# Editing a minibinder against a polyketide cyclase/dehydrase

The target was a polyketide cyclase/dehydrase and lipid transport protein from Bacilli, possibly a single domain of it.

Target sequence: MKFSFELKTDATLEQVWGLYEDVNKWFSWESDLEDISLESEFKTGTHGTMKLVGRPQVTFVLESVTTNKEFTNKTIIPSIGEIYFSHEISKIDDKTLVKHSVEFVPLNRKAISEDLGLVSQVFSSVPKSVFSLLEVANG

Starting minibinder sequence: DVDVRIKFYEEDGEYYLTFKFKNGDFSDLPYFQKLFESVIEELKKNPGLKVSKVEIIYVKDNPEVKFQLYG

Structure prediction before any mutation:
Amino acid sequence: MKFSFELKTDATLEQVWGLYEDVNKWFSWESDLEDISLESEFKTGTHGTMKLVGRPQVTFVLESVTTNKEFTNKTIIPSIGEIYFSHEISKIDDKTLVKHSVEFVPLNRKAISEDLGLVSQVFSSVPKSVFSLLEVANG
Amino acid sequence: DVDVRIKFYEEDGEYYLTFKFKNGDFSDLPYFQKLFESVIEELKKNPGLKVSKVEIIYVKDNPEVKFQLYG
Repeated sequence: MKFSFELKTDATLEQVWGLYEDVNKWFSWESDLEDISLESEFKTGTHGTMKLVGRPQVTFVLESVTTNKEFTNKTIIPSIGEIYFSHEISKIDDKTLVKHSVEFVPLNRKAISEDLGLVSQVFSSVPKSVFSLLEVANG
Repeated sequence: DVDVRIKFYEEDGEYYLTFKFKNGDFSDLPYFQKLFESVIEELKKNPGLKVSKVEIIYVKDNPEVKFQLYG
């Protein structure tokens, strides 16, 4: 079960990637961010923690990182399942396509209609964050 | 199995917003109402982006069914 938001920008791949790879810059575009840290470099397998306003601190792993192409962080919700947050950028003509996604994988069961509420709630800030990301990237 | 894709794009100087539901049902709409409202509100904060058309597209086992909300 996956929700995605995408748009094109005049910002370059490098401009957008610069805002992804430096997590201290996430405060400028990630909605309601209170705290963010990585245990190591911004690369596949690095663990981190994130705190959003009004929510518990969560841990995540950088499931995949491909410079100027994508990164995905994964959070495990004990007894419930896994949430993947994907961030993809690509060059299309003279523009950059930016696509952010949330995927929910329930633990030991199939996804059901009631899971749409959870995924929609987790995804609800993604469009705002994408618009903020591109505003900062364009300067 | 439900997959939701929201696309904001420009074509020939006009701006478009589409909500595409794969394997979704109309009974699932209450789960998305706040999401629709939040996306539209974010677009209104961007004065350089005059949205010409807003569409909801359903794709379930058959050809696409389109609903137009604006434009």

All structures, and all verdicts on whether an edit strengthened, weakened or preserved binding, were computed rather than measured.

## Round 1: L35F

The starting design served as the first reference. L35F enlarged a leucine in the binder's first helix that rested against target F3 and F123. The variant ranked lower, and its position on the target could not be reliably predicted. A rigid ring may have been too bulky beside those two phenylalanines.

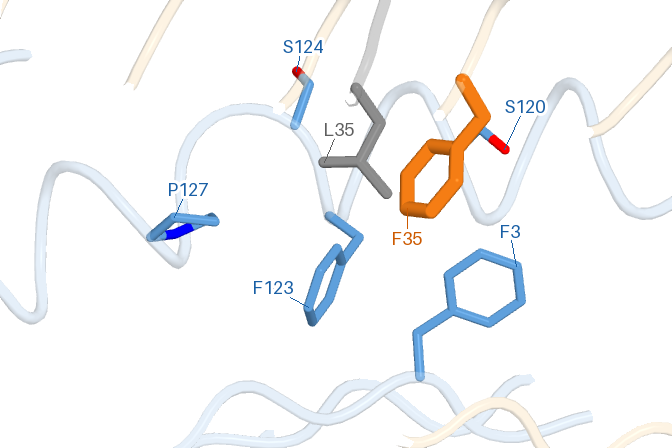
L35F near target F3, F123 and P127, with the old side chain gray, the new one orange and target residues blue. Dashes in these pictures mark polar contacts in a single prediction; a bond that most other predictions lack is treated as absent in the text.

## Round 2: F8I/Y31N

F8, on the binder's first strand, touched target F5, L7 and F131 and made a backbone hydrogen bond with E6. Binder Y31, on the helix, lay against target S113 and L116. F8I/Y31N was far inferior by the score and yielded no dependable binding geometry. Losing either aromatic surface could have been responsible.

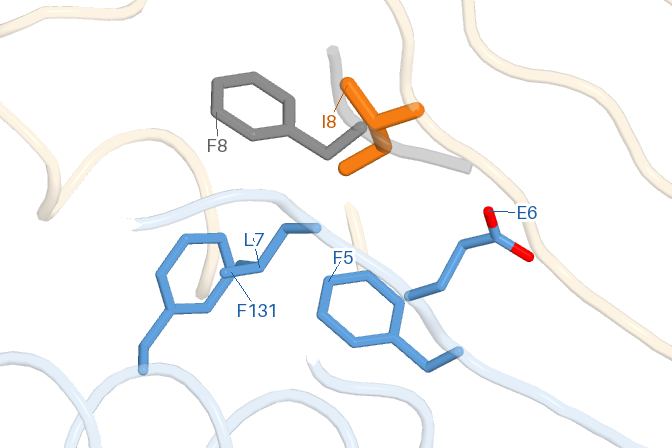
F8I beside target F5, E6, L7 and F131, with the variant superimposed on the earlier design's pose.

## Round 3: Y15H/P47H

Neither Y15, on the binder's second strand, nor P47, on its helix, touched the target consistently. With Y15H/P47H, the modelled interface improved greatly, and this variant became the reference. H15 still made no lasting contact, but H47 reached target F131, and binder D1 settled against target M1. Histidine's flat ring suits an aromatic neighbour, although neither edit was tested alone.

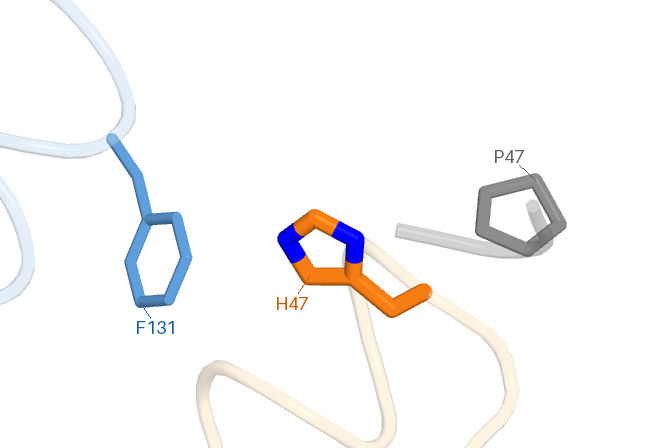
P47H beside target F131.

## Round 4: V39W

V39W placed tryptophan at a binder helix position that had touched target P127. It ranked far lower. W39 met target F123 instead, while binder D1 and V2 lost their contacts with target M1 and L116. The large ring probably could not fit the valine's space without shifting the binder.

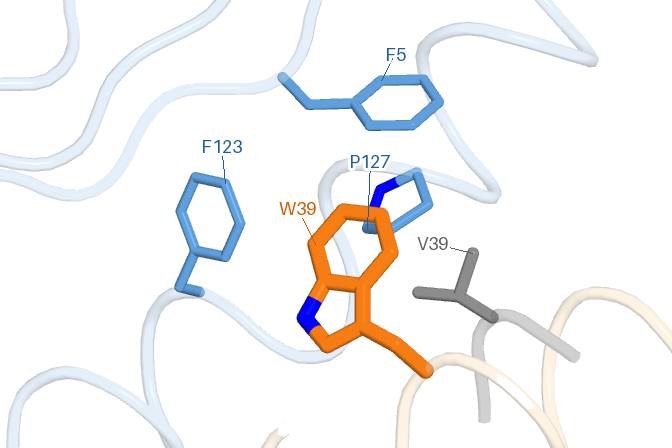
V39W among target F5, F123 and P127.

## Round 5: V4I/E42S

Binder V4 paired through its backbone with target K2 and S4 and leaned on F3, while binder E42 lay against target K128 and F131. Under V4I/E42S, the modelled interface deteriorated sharply. I4 kept the valine's contacts, but S42 only grazed target P127 and K128, and the binder's first two residues lost packing. Serine may have been too short, though crowding by I4 could not be excluded.

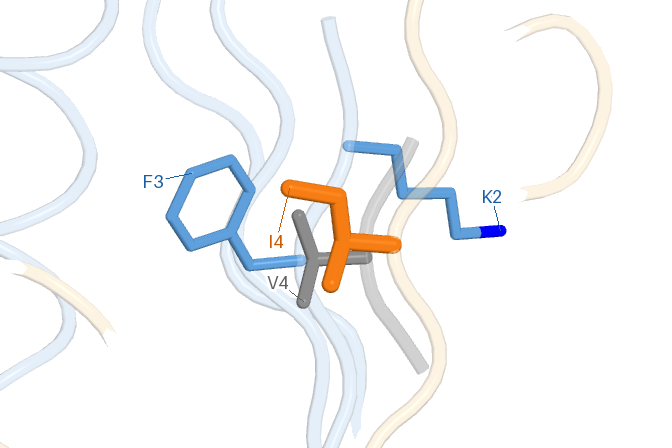
V4I beside target K2 and F3.

## Round 6: V39I

V39I added one carbon to the binder valine facing target P127. This design was superior by the score and became the reference. I39 touched the same proline, so no new partner explained the gain. Isoleucine plausibly filled the space more snugly while avoiding the bulk of tryptophan.

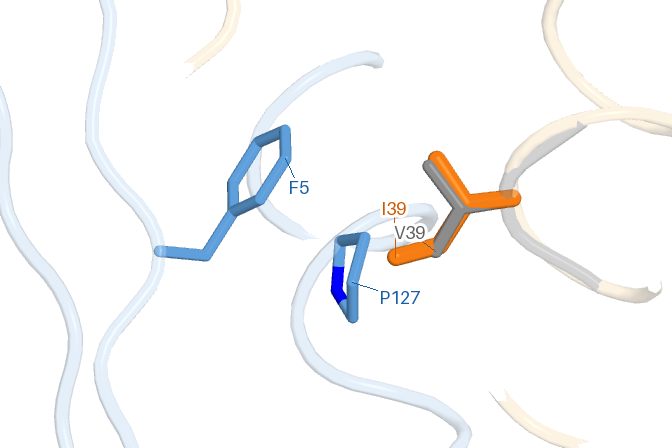
V39I near target F5 and P127.

## Round 7: Y31L/F32Q

In the binder's helix, Y31 touched target S113, E114 and L116, and F32 touched target F3 and L116. Y31L/F32Q ranked lower. L31 retained only L116, which Q32 merely brushed. The pair probably left this greasy patch less well covered, with the two edits' shares unresolved.

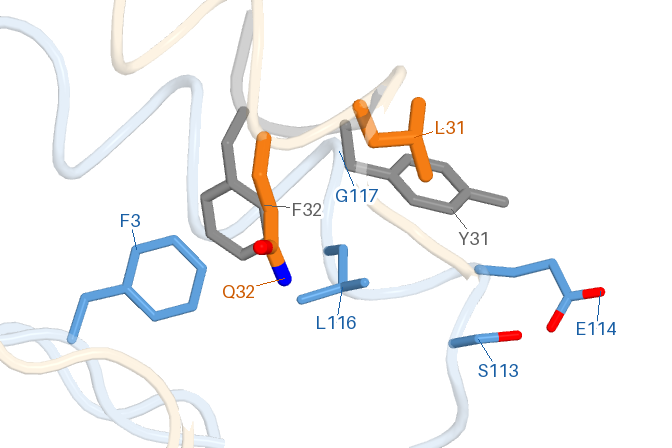
Y31L and F32Q near target F3, S113, E114 and L116.

## Round 8: I6F/L43M

Binder I6 hydrogen-bonded through its backbone to target S4 and E6 and nestled against F5 and F123, while binder L43 touched target F131. The score placed I6F/L43M far below the reference. Both new residues kept those partners, but binder D1, V2 and D3 lost contacts and V2 found a new backbone bond. Extra bulk at position 6 may have displaced the strand's tip, though methionine could also have contributed.

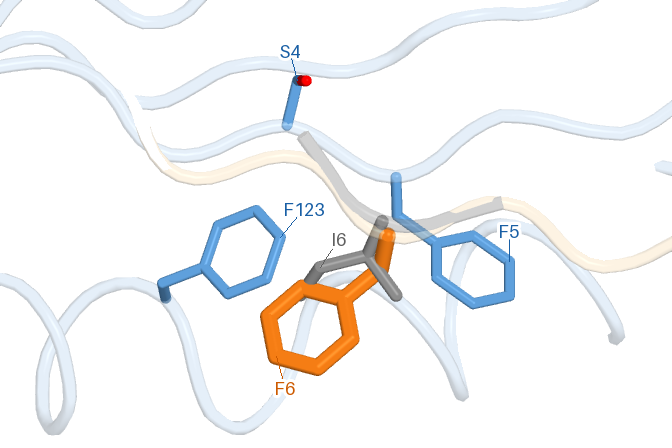
I6F beside target S4, F5 and F123.

## Round 9: I6F/I39F

I6F/I39F put rings in place of binder I6, which touched target F5 and F123, and binder I39, which touched target P127. The modelled interface deteriorated severely. Binder F6 now paired with target K2 and S4 rather than S4 and E6, a slip of two residues, while binder F39 spread over target F5, F123 and P127. The rings may have competed for room, pushing the strand out of register.

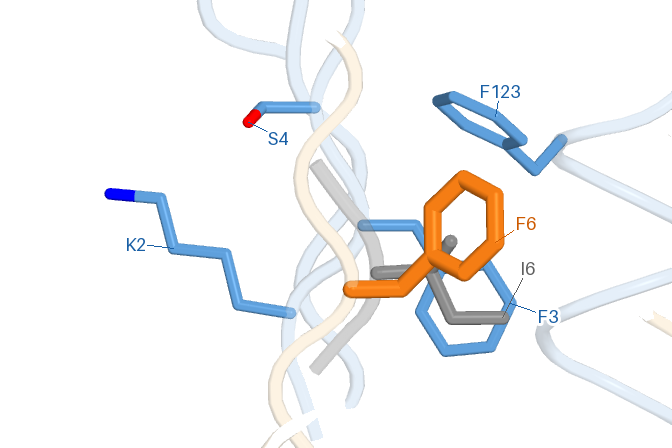
I6F near target K2, F3, S4 and F123, with the old binder superimposed on the new pose.

## Round 10: F32Y/L43D

Binder F32 sat against target F3 and L116, and binder L43 against target F131. F32Y/L43D ranked far lower, with no trustworthy placement on the target. Both edits brought polar groups to nonpolar surfaces. Burying aspartate's charge would be especially costly, but its effect was not isolated.

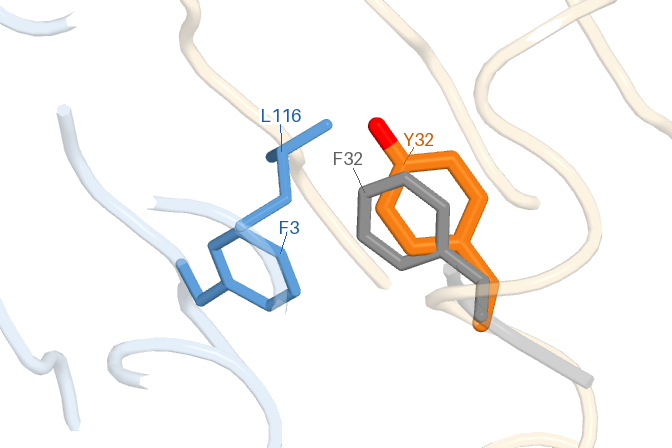
F32Y beside target F3 and L116.

## Round 11: K7I

K7I replaced a binder strand lysine that lay along target E6. The variant was much inferior by the score. I7 still touched E6, but binder D1, V2 and Y31 lost contacts with target M1, L116 and S113, respectively. Lysine's positive charge probably suited the acidic neighbour, even without a defined salt bridge.

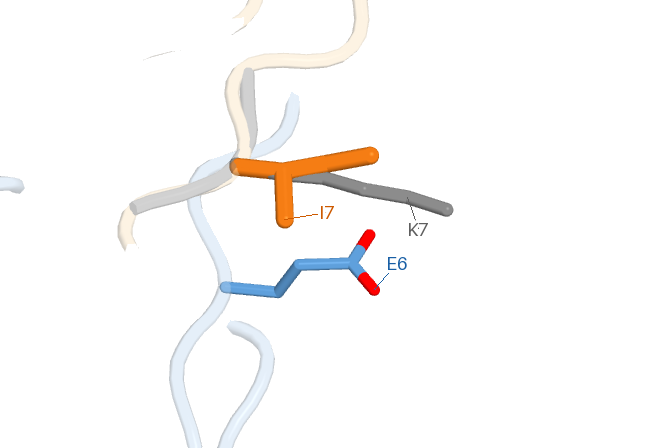
K7I beside target E6.

## Round 12: R5S

Binder R5 formed a salt bridge with target E6 but also sat near the positive target K99. R5S ranked about level with the reference and was not carried forward. S5 made only glancing contact with target S4 and E6. Losing an attraction and a repulsion together may have evened out.

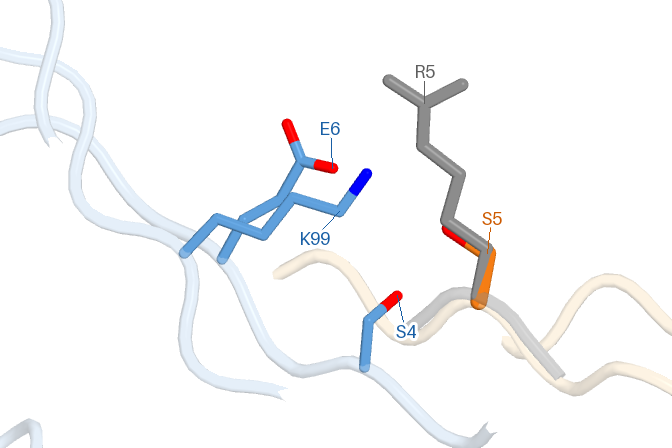
R5S near target S4, E6 and K99.

## Round 13: E42K

E42K reversed the charge of a binder helix residue resting on target F131. The modelled interface deteriorated markedly. K42 kept F131 and also touched target K128. That put two positive side chains together, so repulsion was a likely cause.

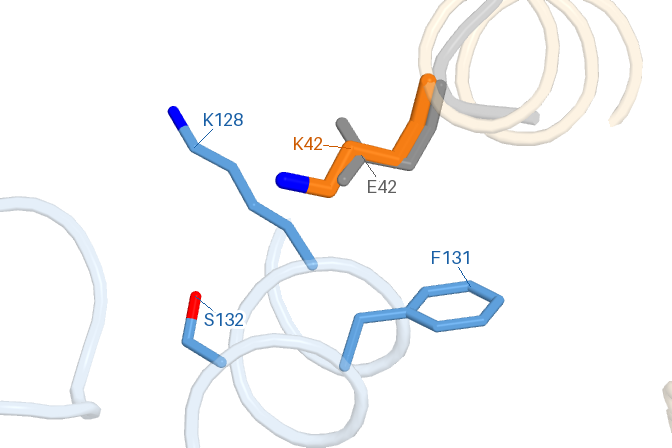
E42K near target K128, F131 and S132.

## Round 14: D1S

The binder's first residue touched target M1 and hydrogen-bonded to its backbone. Changing it by D1S gave a design that ranked higher and took over as the reference. S1 preserved both interactions and also reached target A111. A small, neutral side chain may have tucked in more easily than aspartate.

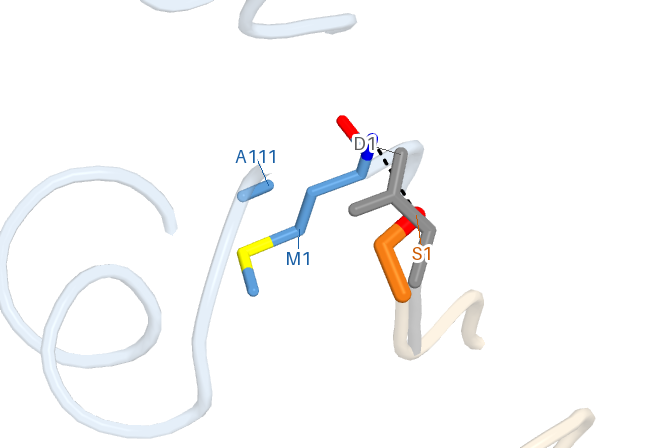
D1S beside target M1 and A111.

## Round 15: V2L/F8A

V2L/F8A altered both ends of the binder's pairing segment, where V2 touched target L116 and F8 touched target F5, L7 and F131. It was far inferior by the score. L2 left L116 for a backbone bond with target K2, while A8 kept only F5 and its backbone bond to E6. The missing ring was a plausible culprit, but both ends had lost packing.

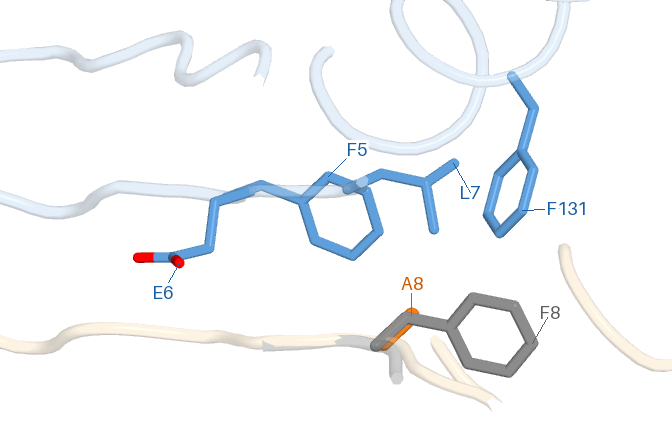
F8A near target F5, E6, L7 and F131.

## Round 16: F19W

F19W enlarged a residue on the binder's second strand that had no regular contact with the target. The design ranked much lower. W19 made none either, yet binder D3 lost its hydrogen bond to target K2 and binder R5 its salt bridge to target E6. The effect was presumably indirect, perhaps through disturbed packing inside the binder.

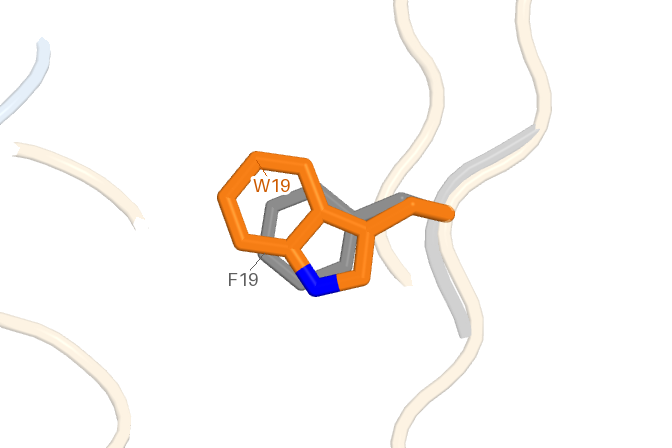
F19W, with no target residue close enough to be drawn.

## Round 17: I6V

I6V trimmed one carbon from the binder isoleucine touching target F5 and F123. The modelled interface deteriorated greatly. V6 kept its backbone pairing and F5 but no longer reached F123, and binder F8 lost its backbone bond to target E6. Together with the phenylalanine variants, this suggested a site closely matched to isoleucine's size.

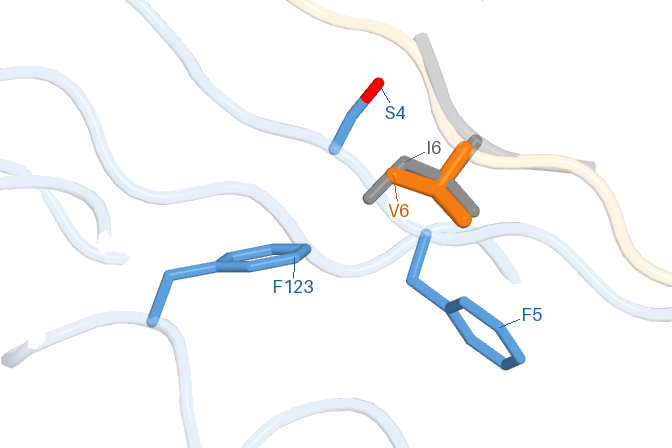
I6V beside target S4, F5 and F123.

## Round 18: F8A

F8A alone removed the binder ring that touched target F5, L7 and F131. The variant ranked far below the reference. A8 held on to F5 and the backbone bond with E6, but lost L7 and F131. This edit thus sufficed for a large drop without V2L, probably by leaving a hydrophobic patch uncovered.

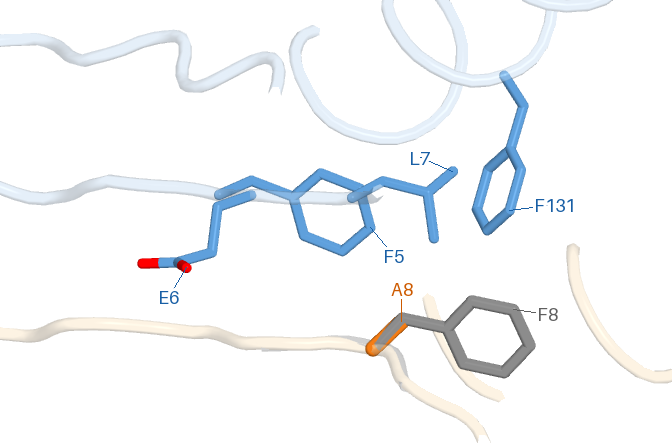
F8A among target F5, E6, L7 and F131.

## Round 19: V2L/R5D

Binder V2 touched target L116, and binder R5 formed its salt bridge with target E6 near K99. V2L/R5D was inferior by the score. L2 stayed on L116, while D5 exchanged the salt bridge for a hydrogen bond to target S4. Since serine had been tolerated here, a negative charge near E6 may have hurt, although V2L could have shared the blame.

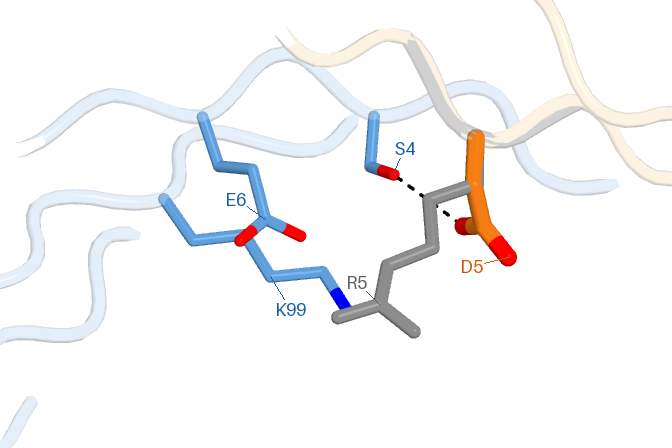
R5D near target S4, E6 and K99.

## The final design and what the target wants

The best design was the reference from round 14, carrying D1S/Y15H/V39I/P47H. It ranked far higher than the start, and its interface was predicted with confidence.

Final sequence: SVDVRIKFYEEDGEHYLTFKFKNGDFSDLPYFQKLFESIIEELKKNHGLKVSKVEIIYVKDNPEVKFQLYG

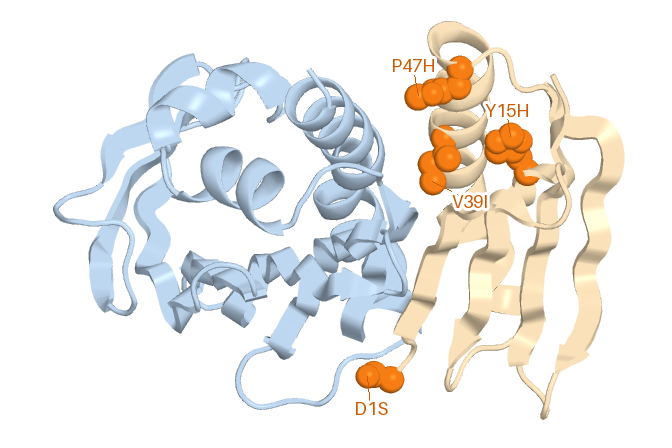
The final complex, with the target pale blue, the binder pale orange and side chains that differ from the start shown as orange spheres.

The predictions favored a binder strand paired through V4, I6 and F8 with the backbone of target K2, S4 and E6. Position 6 worked best as isoleucine, reaching target F5 and F123, and position 8 as phenylalanine, covering target F5, L7 and F131. Lysine was preferred at binder position 7 beside target E6, and serine at position 1 beside target M1 and A111. Position 5 accepted arginine or serine.

Along the binder's helix, the models favored aromatic Y31 and F32 over target L116, leucine at 35 against target F123, and isoleucine at 39 against target P127. Binder E42, L43 and H47 gathered around target F131, with the glutamate also suiting target K128. The evidence for positions 31, 32, 43 and 47 came only from paired edits.

The predictions argued against large rings at binder positions 35 and 39, and probably 6, and against shrinking 6 or 8. They also disfavored lysine at 42, tryptophan at 19 and, less certainly, polar replacements at 32 or 43.